The target is mitomycin resistance protein.

Target sequence: MHPSKVDRHHLLRLTDLPNVGPACEKDLRLIGIRVPAHLHGRDPYDMYAQLCLRTGVVHDHCVIDVFLSIVRFMQGETPRPWWEFSKERKAALAKDAPLTLR

Starting nanobody, numbered sequentially along the chain: QVQLVESGGGLVQAGGSLRLSCAASGFTFTYLGAGWYRQAPGKQRELVAAIISLGTTLYADFVKGRFTISRGNAKNTVYLQMNSLSVEDTAVYYCATLWLSAEDRESYLYWGQGTQVTVSS

Predicted structure:
């Protein structure tokens, strides 16, 4: 759903989340996320790793940005376009640091 | 130089057990996880099990609790314990490891050469 149309009080299905269309919904289901509430406590980089290993292929890093956007939204942040998270991700990776473990 | 070494395959009778291991070396990237895959003749390669760097495990439905994926102390070694083997488990088993390079901002999935598992009736 486009971030500008997201209603925090009516989250019934995955496509009610910001930046989540039918293709992203399918990816989320492959990694065991069937409803928005399943995003609580999830790590976007762990979700990306699960998707890659489940499918046996490397996915585009913009997928991480979509996962960042929906995890942050479920934590209470306003819904934002996924490309606003690209700068943050690239900065985190440039530090040559291990991914944060939860 | 990145290197994956698989071992533990072989011939086993139905109902038997095998333990596969996969050791990765020469990596300078951030480790994200590893998986075991299998391919029987004339079939597509399929996921058997995966383990993510945070410890999350994934299993294919056909595993039905018979196999267990685990990792060694260094996270560069991954094991697949296979119990209650049947003829349908006969395949080449491949290890794959997922890495992230901060330098070129790319993800990499590295595959082993495969190890044969043959289950006789």
């Amino acid at each position: 759903m486009h971030p500008s149309k997201v209603d925090r009080h009516h989250l019934l299905r995955l496509t009610d989340l910001p930046n989540v269309g039918p293709a992203c919904e399918k990816d989320l289901r492959l990694i065991g996320i069937r409803v928005p509430a399943h995003l609580h406590g999830r790590d976007p980089y762990d979700m990306y790793a699960q998707l890659c290993l489940r499918t046996g292929v490397v996915h585009d890093h913009c997928v991480i940005d979509v996962f960042l956007s929906i995890v942050r939204f479920m934590q209470g942040e306003t819904p934002r376009p996924w490309w606003e998270f690209s700068k943050e991700r690239k900065a985190a990776l440039a530090k040559d640091a291990p991914l944060t473990l939860r | 130089q990145v290197q994956l070494v698989e071992s533990g395959g072989g011939l086993v009778q139905a109902g038997g057990s095998l333990r596969l291991s996969c050791a990765a070396s020469g990596f300078t990237f951030t480790y994200l996880g590893a998986g075991w895959y299998r391919q029987a003749p004339g079939k597509q390669r399929e996921l058997v099990a995966a383990i993510i760097s945070l410890g999350t495990t994934l299993y294919a439905d056909f595993v039905k609790g018979r196999f267990t994926i685990s990792r060694g102390n260094a996270k560069n070694t991954v094991y697949l314990q296979m119990n209650s083997l049947s003829v349908e488990d006969t395949a080449v088993y491949y290890c794959a490891t997922l890495w992230l390079s901060a330098e070129d901002r790319e993800s990499y999935l590295y595959w082993g050469q495969g190890t044969q598992v043959t289950v006789s009736s």

All structures and binding outcomes here are computational predictions, and none has been measured in the lab.

## Candidate 1

What does L58Y/R105G, in the nanobody's CDR2 and CDR3, do? It ranks about level with the start, which stays the running best. Leu58 lies against target Gln50 and Arg54, whereas tyrosine only grazes Arg54. Gly105 keeps the backbone hydrogen bond to target His61, which needs no side chain, but gives up contact with target Lys90.

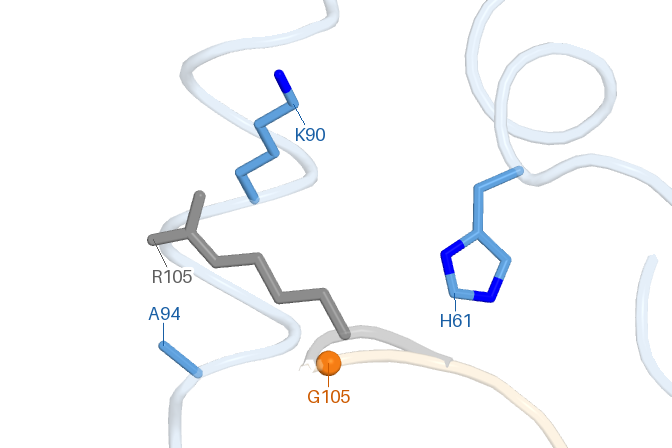
R105G, with the old side chain in gray, the new residue in orange, and target His61, Lys90 and Ala94 in blue. Only one of the repeated predictions is pictured each time, with dashes for its possible hydrogen bonds; the text goes by what most predictions agree on, which may be fewer bonds.

## Candidate 2

How does L54H/A102Y, in the same loops, fare? The ranking hardly moves. His54 hydrogen-bonds to target Asp46 but loses leucine's contacts with target Asp43 and Leu101. Tyr102 reaches beyond target Leu93 to Ala97 and Pro98, bonding to the Ala97 backbone. Gains and losses may cancel.

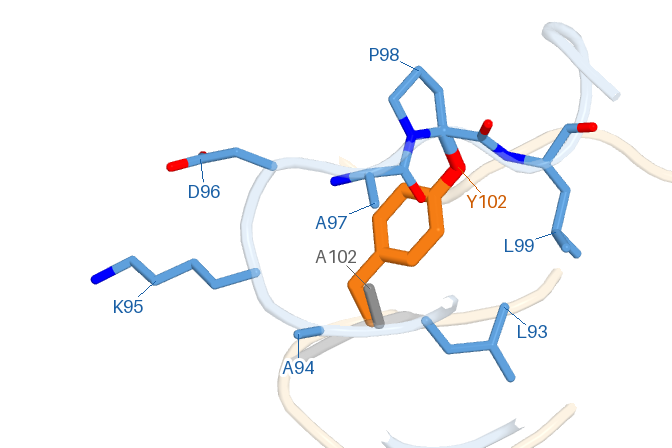
A102Y beside the target stretch from Leu93 to Leu99.

## Candidate 3

Does A34S in CDR1 make a difference? It ranks alongside the start. Alanine and serine both just brush target Leu53, and the added hydroxyl finds no partner on the target.

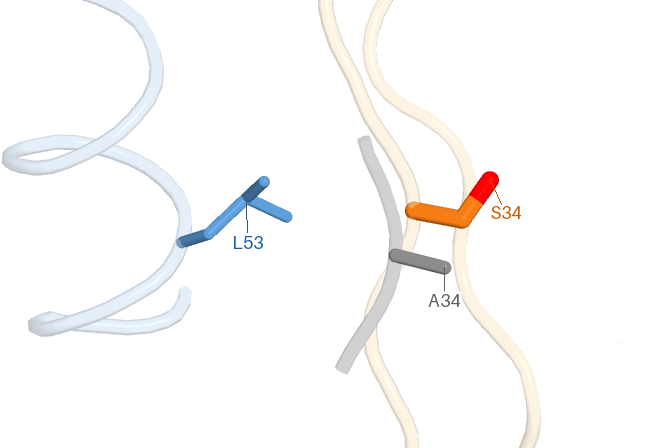
A34S near target Leu53.

## Candidate 4

What about I52T in CDR2? It ranks higher and becomes the running best. Isoleucine rests against target Asp46, Ala49, Gln50 and Leu53. Threonine lets go of Leu53, keeps the rest and hydrogen-bonds to Asp46, while binder Thr56 settles against target Gln50. A hydroxyl probably suits the neighboring carboxylate better than a purely hydrocarbon side chain does.

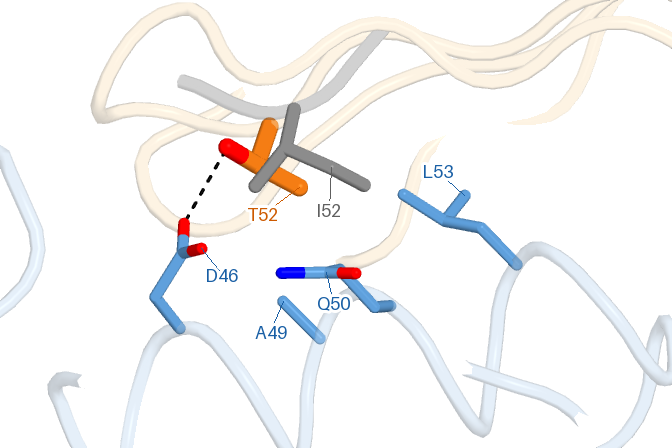
I52T among target Asp46, Ala49, Gln50 and Leu53.

## Candidate 5

What happens with L98W/R105N in CDR3? The pair is predicted to destabilize the complex substantially. Leu98 sits against Ala49 and Cys52 on a target helix. Tryptophan meets target Cys52, Leu53 and Gly56 instead, and the nanobody shifts. Asn105 gains hydrogen bonds to target His61 and Arg89, so the bulky ring is the likelier culprit, though neither edit is tested alone.

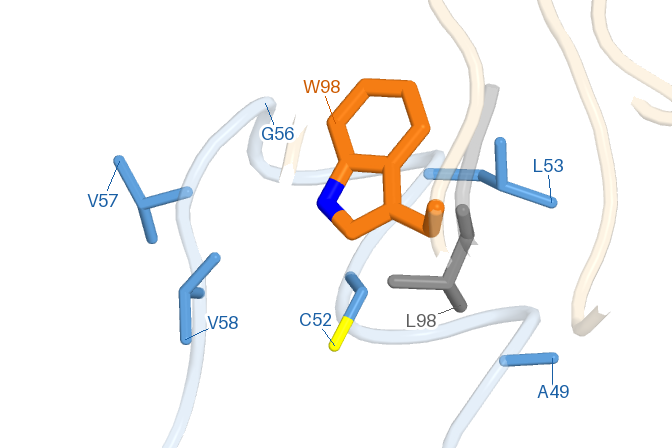
L98W with target Ala49, Cys52, Leu53 and Gly56.

## Candidate 6

Where does L58N in CDR2 land? It is about even with the running best. Leucine's contact with target Arg54 goes, a hydrogen bond to target Gln50 appears, and the nanobody repositions. The trade looks roughly neutral.

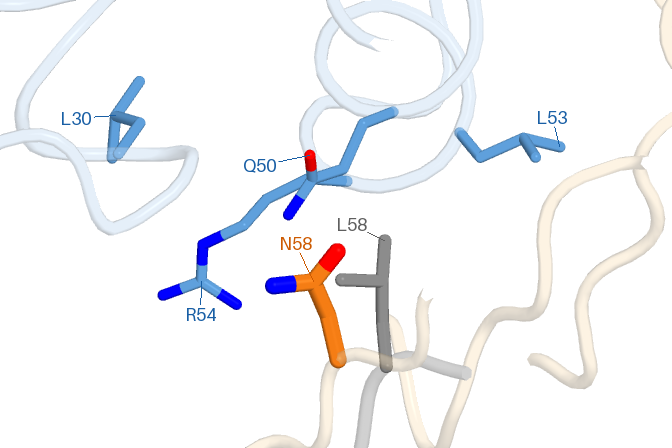
L58N near target Gln50, Leu53 and Arg54.

## Candidate 7

What comes of A34Y in CDR1? It ranks far higher, joining I52T in the running best. Yet tyrosine, like alanine, only skims target Leu53. Elsewhere, binder Arg105 gains a hydrogen bond to the backbone of target Leu93. The ring might help position CDR3, but its own target contacts do not explain so large a gain.

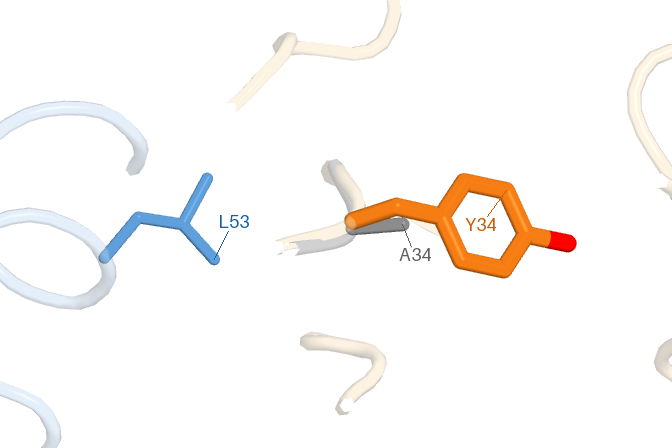
A34Y beside target Leu53.

## Candidate 8

Does T30R, also in CDR1, change anything? The ranking is essentially unchanged. Where threonine lightly touches a target loop, arginine lies against its Leu99 and bonds to its Ala97 backbone. Binder Arg105 loses its bond to target Leu93, possibly offsetting this.

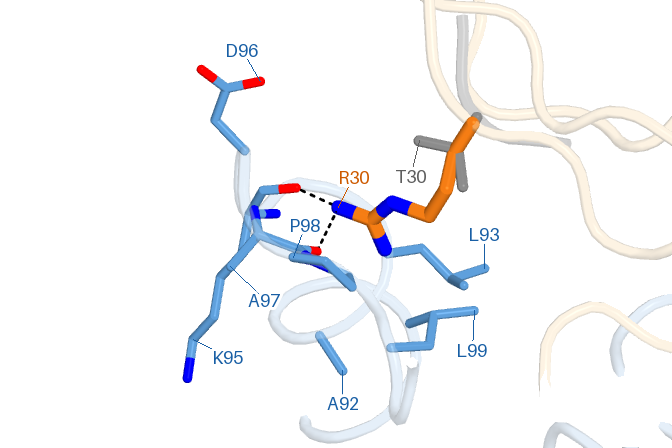
T30R alongside target Asp96, Ala97 and Leu99.

## Candidate 9

What is the effect of T52V in CDR2? It ranks far lower. Valine has nearly threonine's shape, with a methyl replacing the hydroxyl. It still touches target Ala49 and Gln50 but cannot hydrogen-bond to Asp46, and some CDR3 contacts also go. Together with I52T, this points to the hydroxyl as the important feature here.

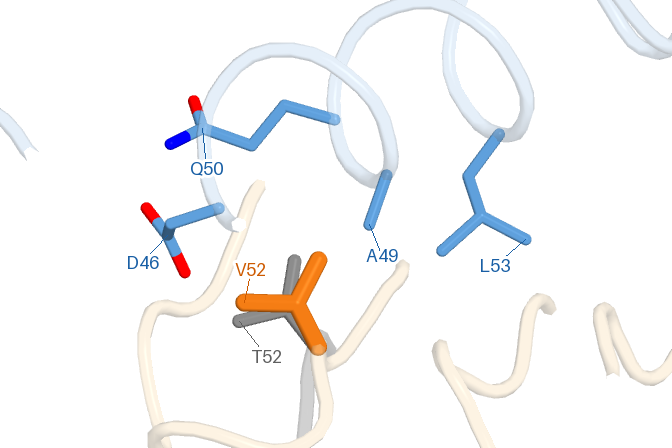
T52V among target Asp46, Ala49, Gln50 and Leu53.

## Candidate 10

How does L58Y do on its own? It is predicted to destabilize the complex. Tyrosine hydrogen-bonds to target Arg54 but leaves Gln50. The nanobody moves, and its Tyr59 loses a backbone bond to Arg54. This edit was part of a neutral pair earlier, so its cost may depend on the surrounding sequence.

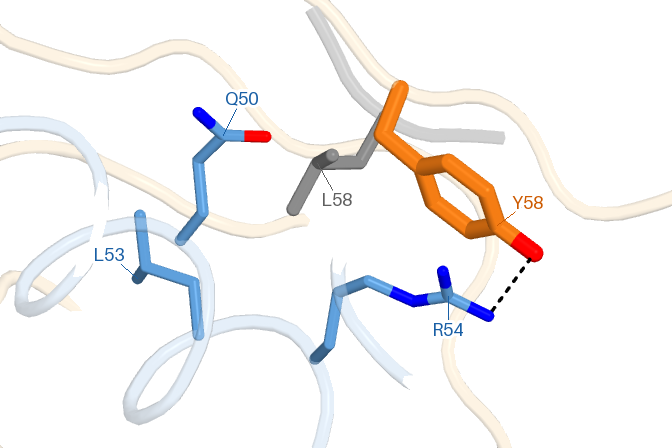
L58Y near target Gln50, Leu53 and Arg54.

## Candidate 11

And L98E in CDR3? This candidate ranks much lower than the running best. Leucine's packing against target Ala49 and Cys52 disappears, glutamate finds no lasting contact, and the nanobody shifts. A charged group is probably too costly to bury against this nonpolar patch.

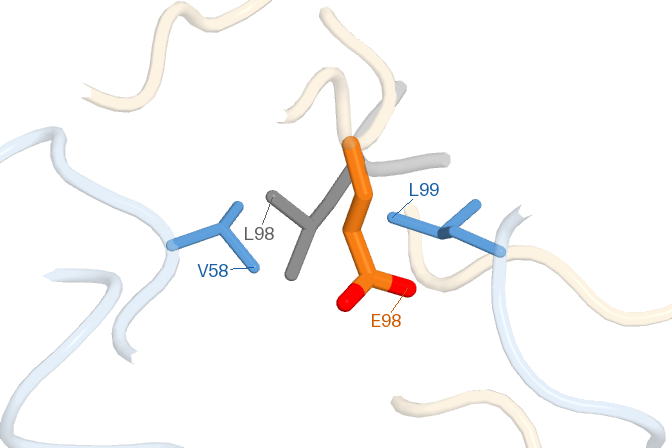
L98E with target Val58 and Leu99, the old binder overlaid on the new pose.

## Candidate 12

What does Y31F/T56F, spanning CDR1 and CDR2, bring? It ranks lower. Position 31 only grazes target Leu99 with either ring. Phe56 keeps contact with target Gln50 and reaches Arg42, but forfeits threonine's hydrogen bond to Asp46. Binder Leu58 and Tyr59 also lose hold of target Arg54. That suggests T56F is responsible, although the edits are not separated.

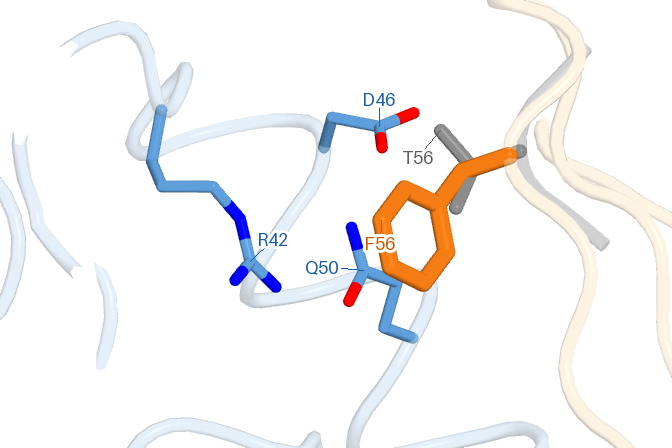
T56F with target Arg42, Asp46 and Gln50.

## Candidate 13

How does Y59A/L98V, in CDR2 and CDR3, compare? It is predicted to destabilize the complex markedly. Ala59 lacks the backbone bond to target Arg54, while Val98 still touches target Ala49 and Cys52 and adds Leu53. The nanobody shifts, loosening contacts at its Tyr37, Thr52 and Thr56. Either smaller side chain could be the cause.

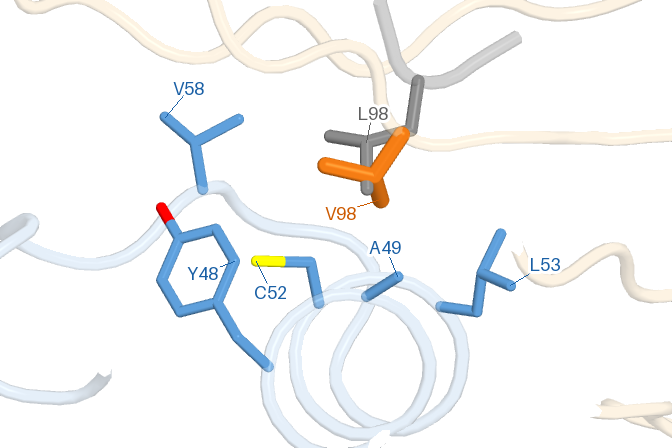
L98V with target Ala49, Cys52 and Leu53.

## Candidate 14

Does T28N in CDR1 matter? It ranks about the same. Neither threonine nor asparagine holds a consistent contact with the target, which probably explains the indifference.

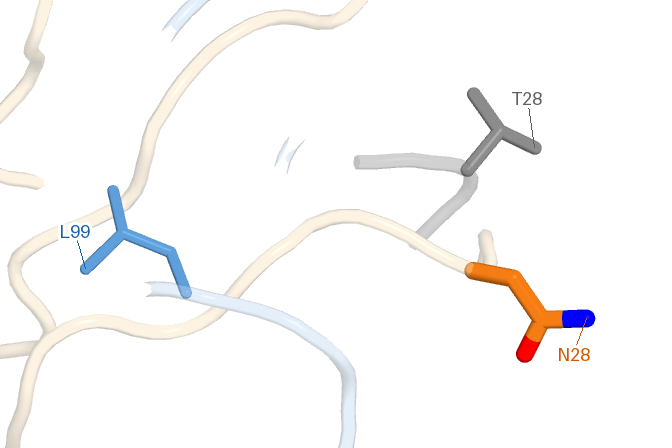
T28N with target Leu99.

## Candidate 15

What follows from F29G/Y34S, both in CDR1? The pair is predicted to stabilize the complex and is carried into the running best. Phe29 has no lasting target contact, and glycine merely brushes target Asp96. Ser34, like tyrosine, skims target Leu53. These contacts do not explain the gain. Glycine may let the loop adopt a better shape, but F29G is never tested alone.

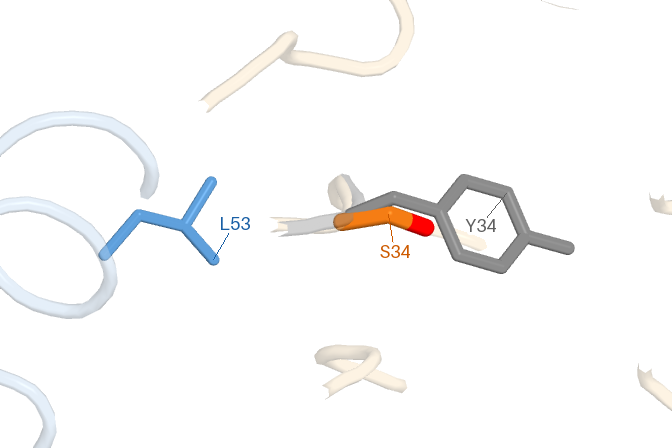
Y34S near target Leu53.

## Candidate 16

Where does S34Y/L98D, in CDR1 and CDR3, stand? It ranks far lower. The nanobody cannot be placed reliably on the target, so its new contacts are unknown. Since Tyr34 did well earlier and Glu98 did badly, the likelier cause is aspartate's charge replacing leucine against target Ala49 and Cys52.

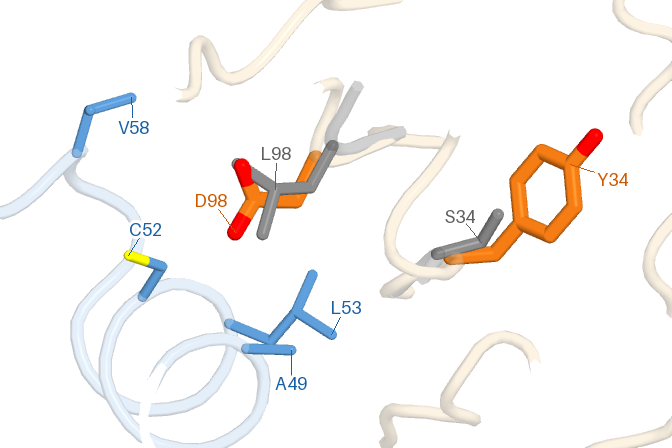
S34Y/L98D overlaid on the earlier design's pose, with target Ala49, Cys52, Leu53 and Val58.

## What the predictions favor

The overall best is candidate 15, which differs from the start by F29G/A34S/I52T and ranks far higher.

Its sequence: QVQLVESGGGLVQAGGSLRLSCAASGFTGTYLGSGWYRQAPGKQRELVAAITSLGTTLYADFVKGRFTISRGNAKNTVYLQMNSLSVEDTAVYYCATLWLSAEDRESYLYWGQGTQVTVSS

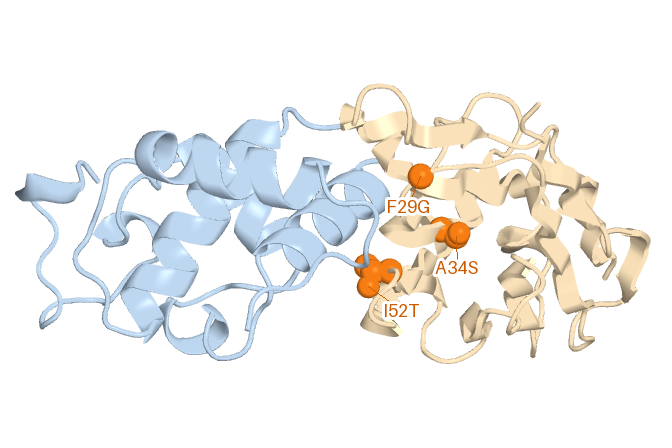
The whole complex, with the target in pale blue, the binder in pale orange and side chains that differ from the start as orange spheres.

The predictions favor a binder that matches the changing chemistry of the target helix from Asp46 to Arg54. Target Asp46 suits small hydrogen-bond donors, supplied by binder Thr52 and Thr56. Target Ala49 and Cys52 suit a medium-sized nonpolar side chain, and every candidate replacing binder Leu98 ranks far lower. At target Arg54, binder Leu47 and Leu58 provide packing and Tyr59 a backbone bond.

Around this core, binder Tyr37 bonds to the backbone of target Leu53, binder Ser107 to target Tyr48 and His61, and binder Arg105 to the backbone of target Leu93 and Lys95. CDR1 seems to act indirectly, favoring Tyr34 alongside Phe29 or, better still, Gly29 with Ser34.

In the binder, the predictions argue against losing the hydroxyl at 52, placing a negative charge at 98 or using tyrosine at 58, and less directly against large rings at 56 and 98. An extra hydrogen bond is not enough in itself, especially when it comes at the expense of existing contacts.